# Editing an antibody Fv against a Haemophilus phage HP1 protein

The starting design is an antibody Fv that sits across helices and adjoining loops of its target, the uncharacterized 12.7 kDa protein in the lys 3' region of Haemophilus phage HP1. All structures and binding effects here are model predictions, not experimental findings.

Target: MEKLYLDLLITGEDITLDSGNQPLICDNRISIAQDIKHAILESGLATQLIAERSRILRRDIILQMVLLVEEDVRLIPGTVSISEERLGQLFITAETYEFGRLDELELRLNE

Starting design: VH: QVQLQQSGPRLVRPSQTLSLTCAISGDSVSNSASRWSWIRQSPSRGLEWLGRTFLTTLPINDYAVSVKSRITVNPDTSRNQFTLQLNSVTPEDTALYYCARSYRERGERPSGELDYWGQGTLVTVSS VL: QSALTQPASVSGSPGQSITISCTGTSSDVGRLYAVNWYQQHPDKAPKVLLYEDSKRPSGVSSRFSGSKSGNTASLTISGLQAEDQADYHCSSLRKFARLVFGGGTKLTVL

H: and L: mark the binder's heavy and light chains, and target residues carry no prefix. Numbering is sequential along each chain.

The site is acidic. H:Arg35 and H:Arg104 pair with Glu71, H:Arg106 with Glu70, H:Lys68 with Glu42, L:Arg31 with Glu98 and L:Lys95 with Asp35. CDR-H2 lies against Gln64 and Leu68.

## Design 1: H:isoleucine 60 to glutamate, L:aspartate 28 to isoleucine, L:tyrosine 33 to glutamate

H:Ile60 rests on Gln64 and Leu68, L:Tyr33 rests on Val73 and Arg74, and L:Asp28 has no lasting contact. Grafting these edits onto the starting design greatly loosens its predicted grip.

The binder can no longer be placed reliably. Burying carboxylates at an acidic site is a plausible cause, though no single edit can be blamed.

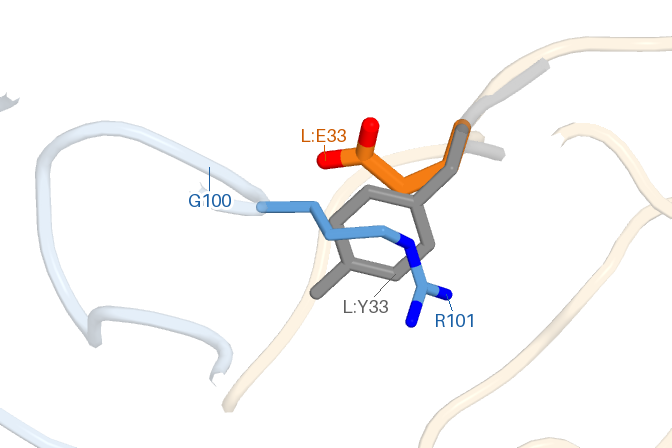
L:tyrosine 33 to glutamate near Gly100 and Arg101, with the old binder laid onto the new pose (old side chain gray, new orange, target blue). Each close-up shows one of several predicted models, with close polar atoms joined by dashes; the text counts only contacts that most of the models share.

## Design 2: L:alanine 97 to serine

L:Ala97, in CDR-L3, touches Glu71. With serine here, the binder is predicted to grip the target better, and it becomes the running best.

L:Ser97 hydrogen-bonds to the Glu71 backbone through both its main chain and its hydroxyl, which probably anchors the loop with little added bulk.

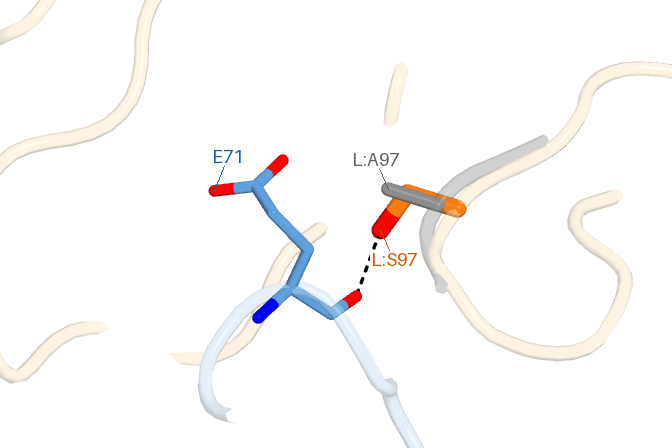
L:alanine 97 to serine beside Glu71.

## Design 3: H:arginine 109 to proline

H:Arg109, in CDR-H3, lies against Val73 and Tyr97 and hydrogen-bonds to the Val73 backbone. If it becomes proline, the complex is expected to form less readily.

Proline touches Pro77 instead. It cannot donate a hydrogen bond, and new contacts from H:Leu58 and H:Arg104 apparently do not compensate.

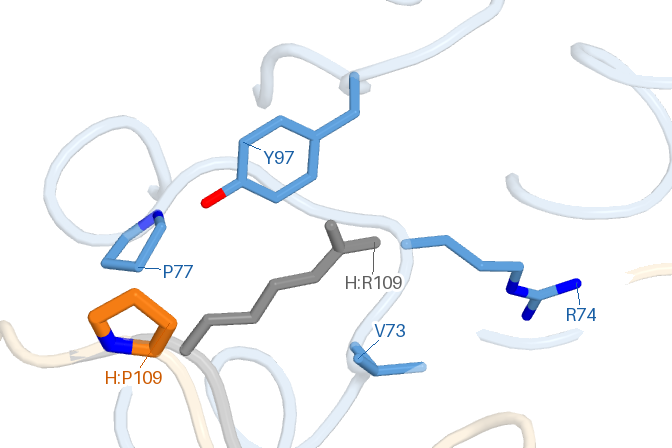
H:arginine 109 to proline with Val73, Arg74, Pro77 and Tyr97.

## Design 4: H:glutamate 108 to tyrosine

H:Glu108, in CDR-H3, only grazes Pro77. When tyrosine is introduced, the modelled complex is weaker.

The ring also just brushes Pro77, while neighbouring H:Arg109 loses its hold on Val73. The added bulk may disturb the loop.

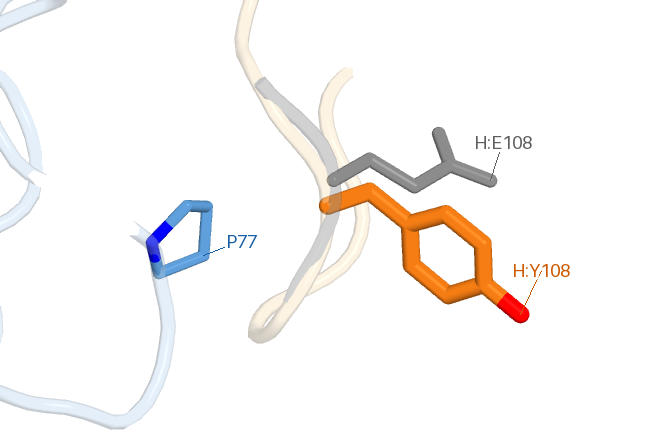
H:glutamate 108 to tyrosine near Pro77.

## Design 5: H:leucine 58 to glycine, H:serine 102 to phenylalanine, L:valine 29 to glycine

H:Leu58, in CDR-H2, leans on Gln64, while the other two residues have no stable target contact. These edits produce slightly tighter predicted binding, and all are carried forward.

H:Gly58 hydrogen-bonds to Gln64 through its backbone, and H:Phe102 and L:Gly29 remain unengaged. Elsewhere, H:Arg52 gains a salt bridge to Glu71. Glycine may let CDR-H2 settle closer, but its contribution is not isolated.

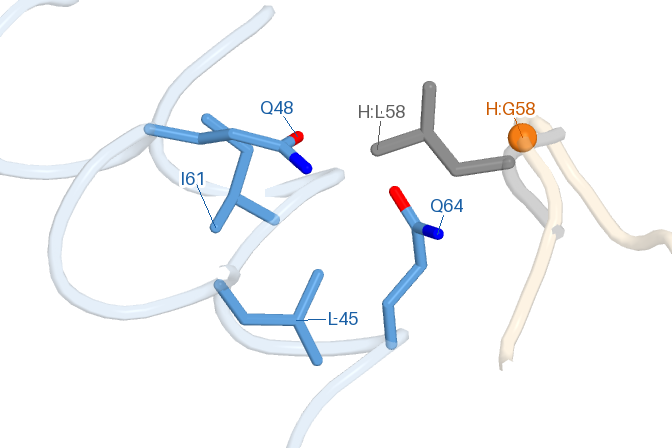
H:leucine 58 to glycine with Leu45, Gln48, Ile61 and Gln64.

## Design 6: H:threonine 57 to serine, H:isoleucine 60 to leucine

In CDR-H2, H:Thr57 hydrogen-bonds to Gln64, and H:Ile60 contacts Gln64 and Leu68. Predicted binding by this variant slightly surpasses that of the running best, and both edits are kept.

H:Ser57 bonds to Asp60 as well as Gln64, and H:Leu60 nestles against Leu45 and Leu68. Both edits remove a branch next to the backbone, which may ease the fit.

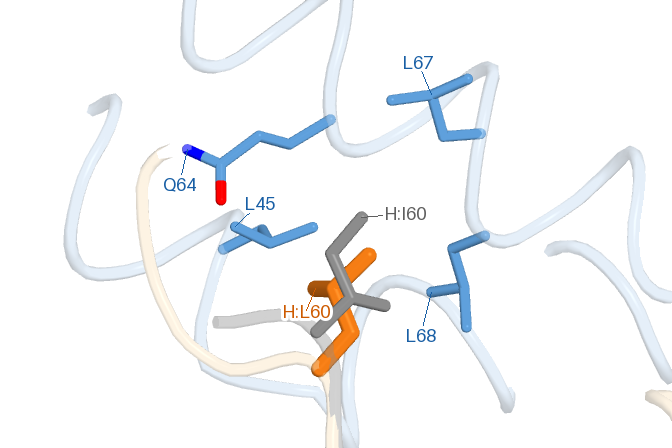
H:isoleucine 60 to leucine with Leu45, Gln64, Leu67 and Leu68.

## Design 7: L:phenylalanine 96 to histidine

L:Phe96, in CDR-L3, sits among Asp35, Ile36, Ala39 and Asp72. Grafting histidine onto the running best loosens its predicted grip.

Histidine touches Asp35 and bonds to its backbone but leaves the other three residues. A smaller, polar ring probably fills this partly hydrophobic patch less well.

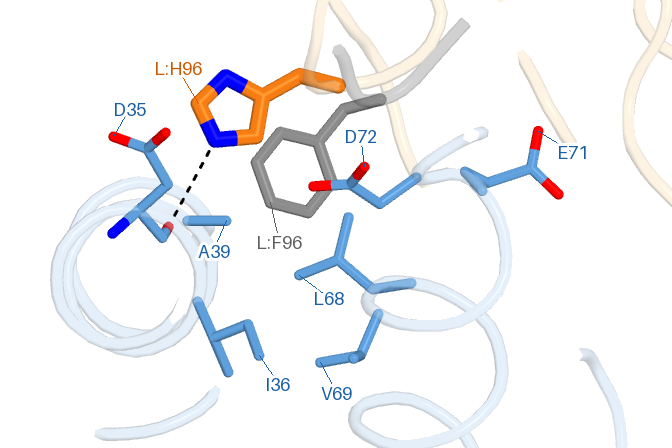
L:phenylalanine 96 to histidine with Asp35, Ile36, Ala39 and Asp72.

## Design 8: H:arginine 35 to histidine, H:arginine 106 to tyrosine, L:arginine 31 to isoleucine

These arginines, in CDR-H1, CDR-H3 and CDR-L1, pair with Glu71, Glu70 and Glu98 respectively, and H:Arg106 also touches Leu67. With these edits, the binder is predicted to grip worse.

H:His35 meets Glu71, H:Tyr106 meets Leu67, and L:Ile31 meets Glu98 and Phe99, all without salt bridges. The combined loss of positive charge likely outweighs new ion pairs elsewhere.

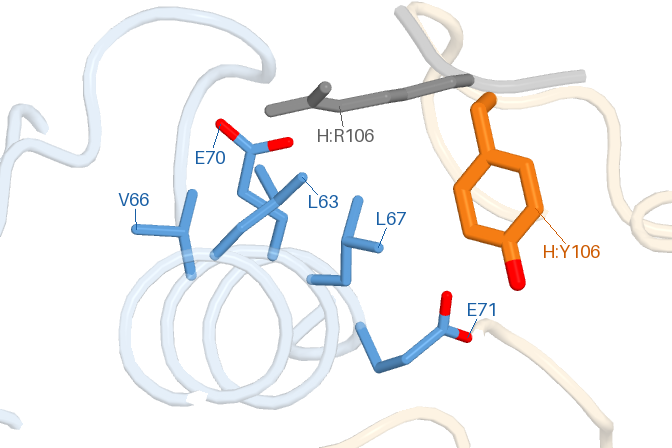
H:arginine 106 to tyrosine with Leu67, Glu70 and Glu71.

## Design 9: L:phenylalanine 96 to lysine

The L:Phe96 ring spans Asp35, Ile36, Ala39 and Asp72. If lysine replaces it, the complex is expected to form less readily.

Lysine forms a salt bridge with Asp35 but, like histidine, gives up the rest of the patch. Nonpolar coverage seems to matter more here than charge.

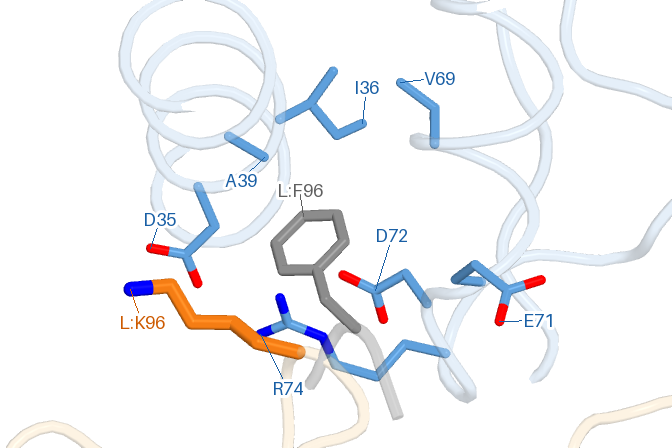
L:phenylalanine 96 to lysine with Asp35, Ile36, Ala39 and Asp72.

## Design 10: L:lysine 95 to asparagine

L:Lys95, in CDR-L3, lies against Asp35 and forms a salt bridge with it. When asparagine is introduced, the modelled complex is weaker.

Asparagine hydrogen-bonds to Asp35 and Arg74, while H:Arg106 loses Leu67 and Glu70. Neutral hydrogen bonds appear to be a poor substitute for the lost ion pairs.

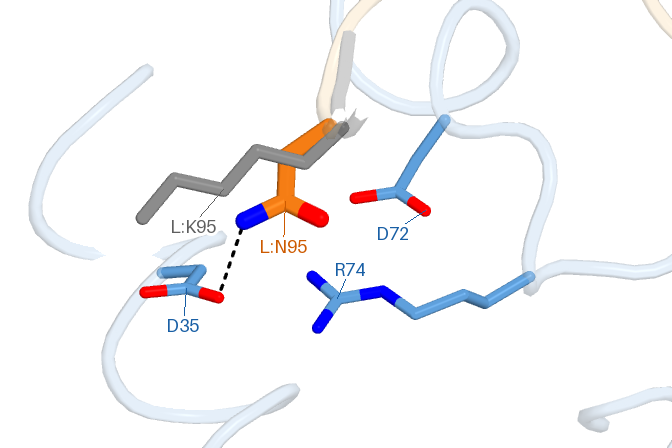
L:lysine 95 to asparagine with Asp35, Asp72 and Arg74.

## Design 11: H:serine 57 to leucine, L:tyrosine 33 to tryptophan

H:Ser57 hydrogen-bonds to Asp60 and Gln64. L:Tyr33, in CDR-L1, covers Val73 and Arg74 and bonds to Glu98. These edits produce slightly weaker predicted binding.

Both new side chains touch the same partners without the hydrogen bonds, suggesting that one or both hydroxyls contribute.

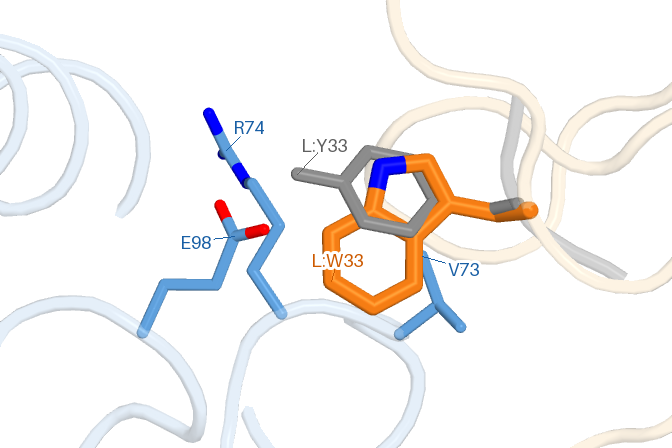
L:tyrosine 33 to tryptophan with Val73, Arg74 and Glu98.

## Design 12: H:leucine 60 to isoleucine, H:arginine 109 to proline

H:Leu60 contacts Leu45 and Leu68, and H:Arg109 holds Val73 and Tyr97. Predicted binding by this variant trails that of the running best.

Isoleucine trades Leu45 for Gln64 and Leu67, proline only skims Pro77 and Tyr97, and H:Thr56 and H:Ser57 lose their hydrogen bonds. Design 3 suggests that proline explains at least part of the decline.

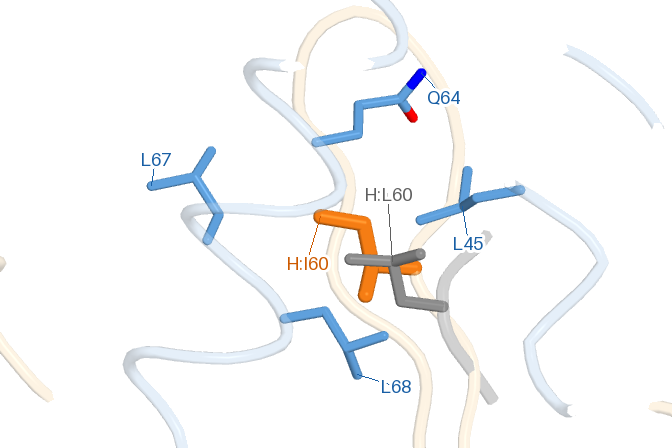
H:leucine 60 to isoleucine with Leu45, Gln64, Leu67 and Leu68.

## Design 13: H:phenylalanine 54 to leucine

H:Phe54, in CDR-H2, lies against Glu71. Grafting leucine onto the running best loosens its predicted grip.

Leucine scarcely reaches Glu71, and H:Leu60 loses Leu68. The broad ring probably both covers Glu71 and supports nearby contacts.

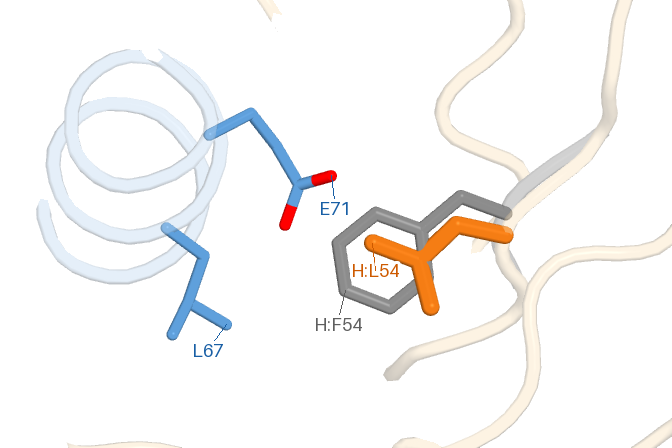
H:phenylalanine 54 to leucine with Leu67 and Glu71.

## Design 14: H:arginine 35 to tyrosine, L:arginine 94 to isoleucine, L:phenylalanine 96 to tyrosine

H:Arg35 pairs with Glu71, L:Arg94 grazes Val73, and L:Phe96 occupies the patch around Ile36. With these edits, the binder is predicted to grip far worse.

H:Tyr35 replaces the salt bridge with a hydrogen bond, L:Ile94 makes no lasting contact, and H:Phe54 loses Glu71. L:Tyr96 keeps the patch and adds hydrogen bonds, so its contacts do not explain the drop. Removing two positive charges may, but the edits are not separated.

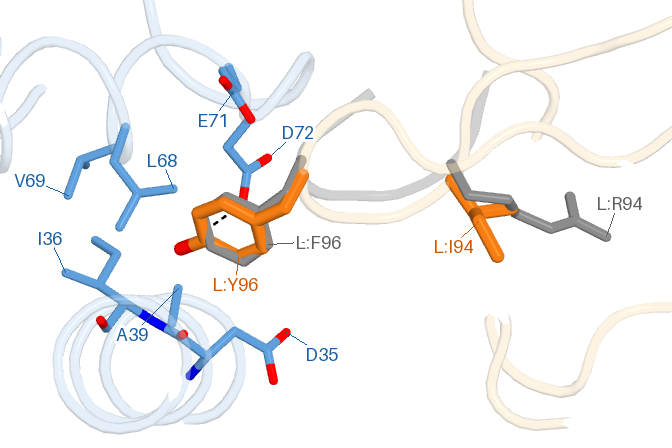
L:phenylalanine 96 to tyrosine and L:arginine 94 to isoleucine with Asp35, Ile36, Ala39 and Asp72.

## The final design and what the target wants

Design 6 is the overall best, with a confidently modelled interface and far better predicted binding than the start. It carries L:Ser97, H:Gly58, H:Phe102, L:Gly29, H:Ser57 and H:Leu60.

Final design: VH: QVQLQQSGPRLVRPSQTLSLTCAISGDSVSNSASRWSWIRQSPSRGLEWLGRTFLTSGPLNDYAVSVKSRITVNPDTSRNQFTLQLNSVTPEDTALYYCARFYRERGERPSGELDYWGQGTLVTVSS VL: QSALTQPASVSGSPGQSITISCTGTSSDGGRLYAVNWYQQHPDKAPKVLLYEDSKRPSGVSSRFSGSKSGNTASLTISGLQAEDQADYHCSSLRKFSRLVFGGGTKLTVL

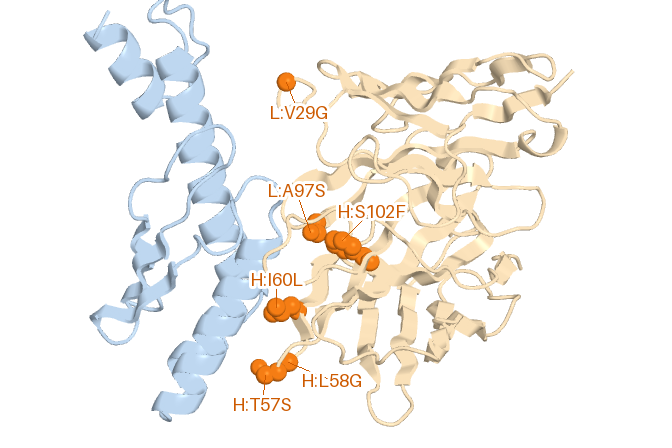
The final complex, with the target pale blue, the binder pale orange and side chains that differ from the start as orange spheres.

The predictions favor positive charges facing the target's carboxylates, supported by aromatic packing and bonds to its backbone. Single edits support L:Lys95 at Asp35, L:Phe96 over Ile36 and Ala39, H:Phe54 against Glu71, and L:Ser97 and H:Arg109 on the backbones of Glu71 and Val73. Grouped edits give less certain support to H:Arg35, H:Arg106 and L:Arg31, the hydroxyls of H:Ser57 and L:Tyr33, a compact H:Gly58 and a nonpolar H:Leu60.

The predictions disfavor putting acids at packing positions, stripping positive charge, replacing the two contacting phenylalanines with smaller or charged residues, and disturbing CDR-H3 with H:Tyr108 or H:Pro109.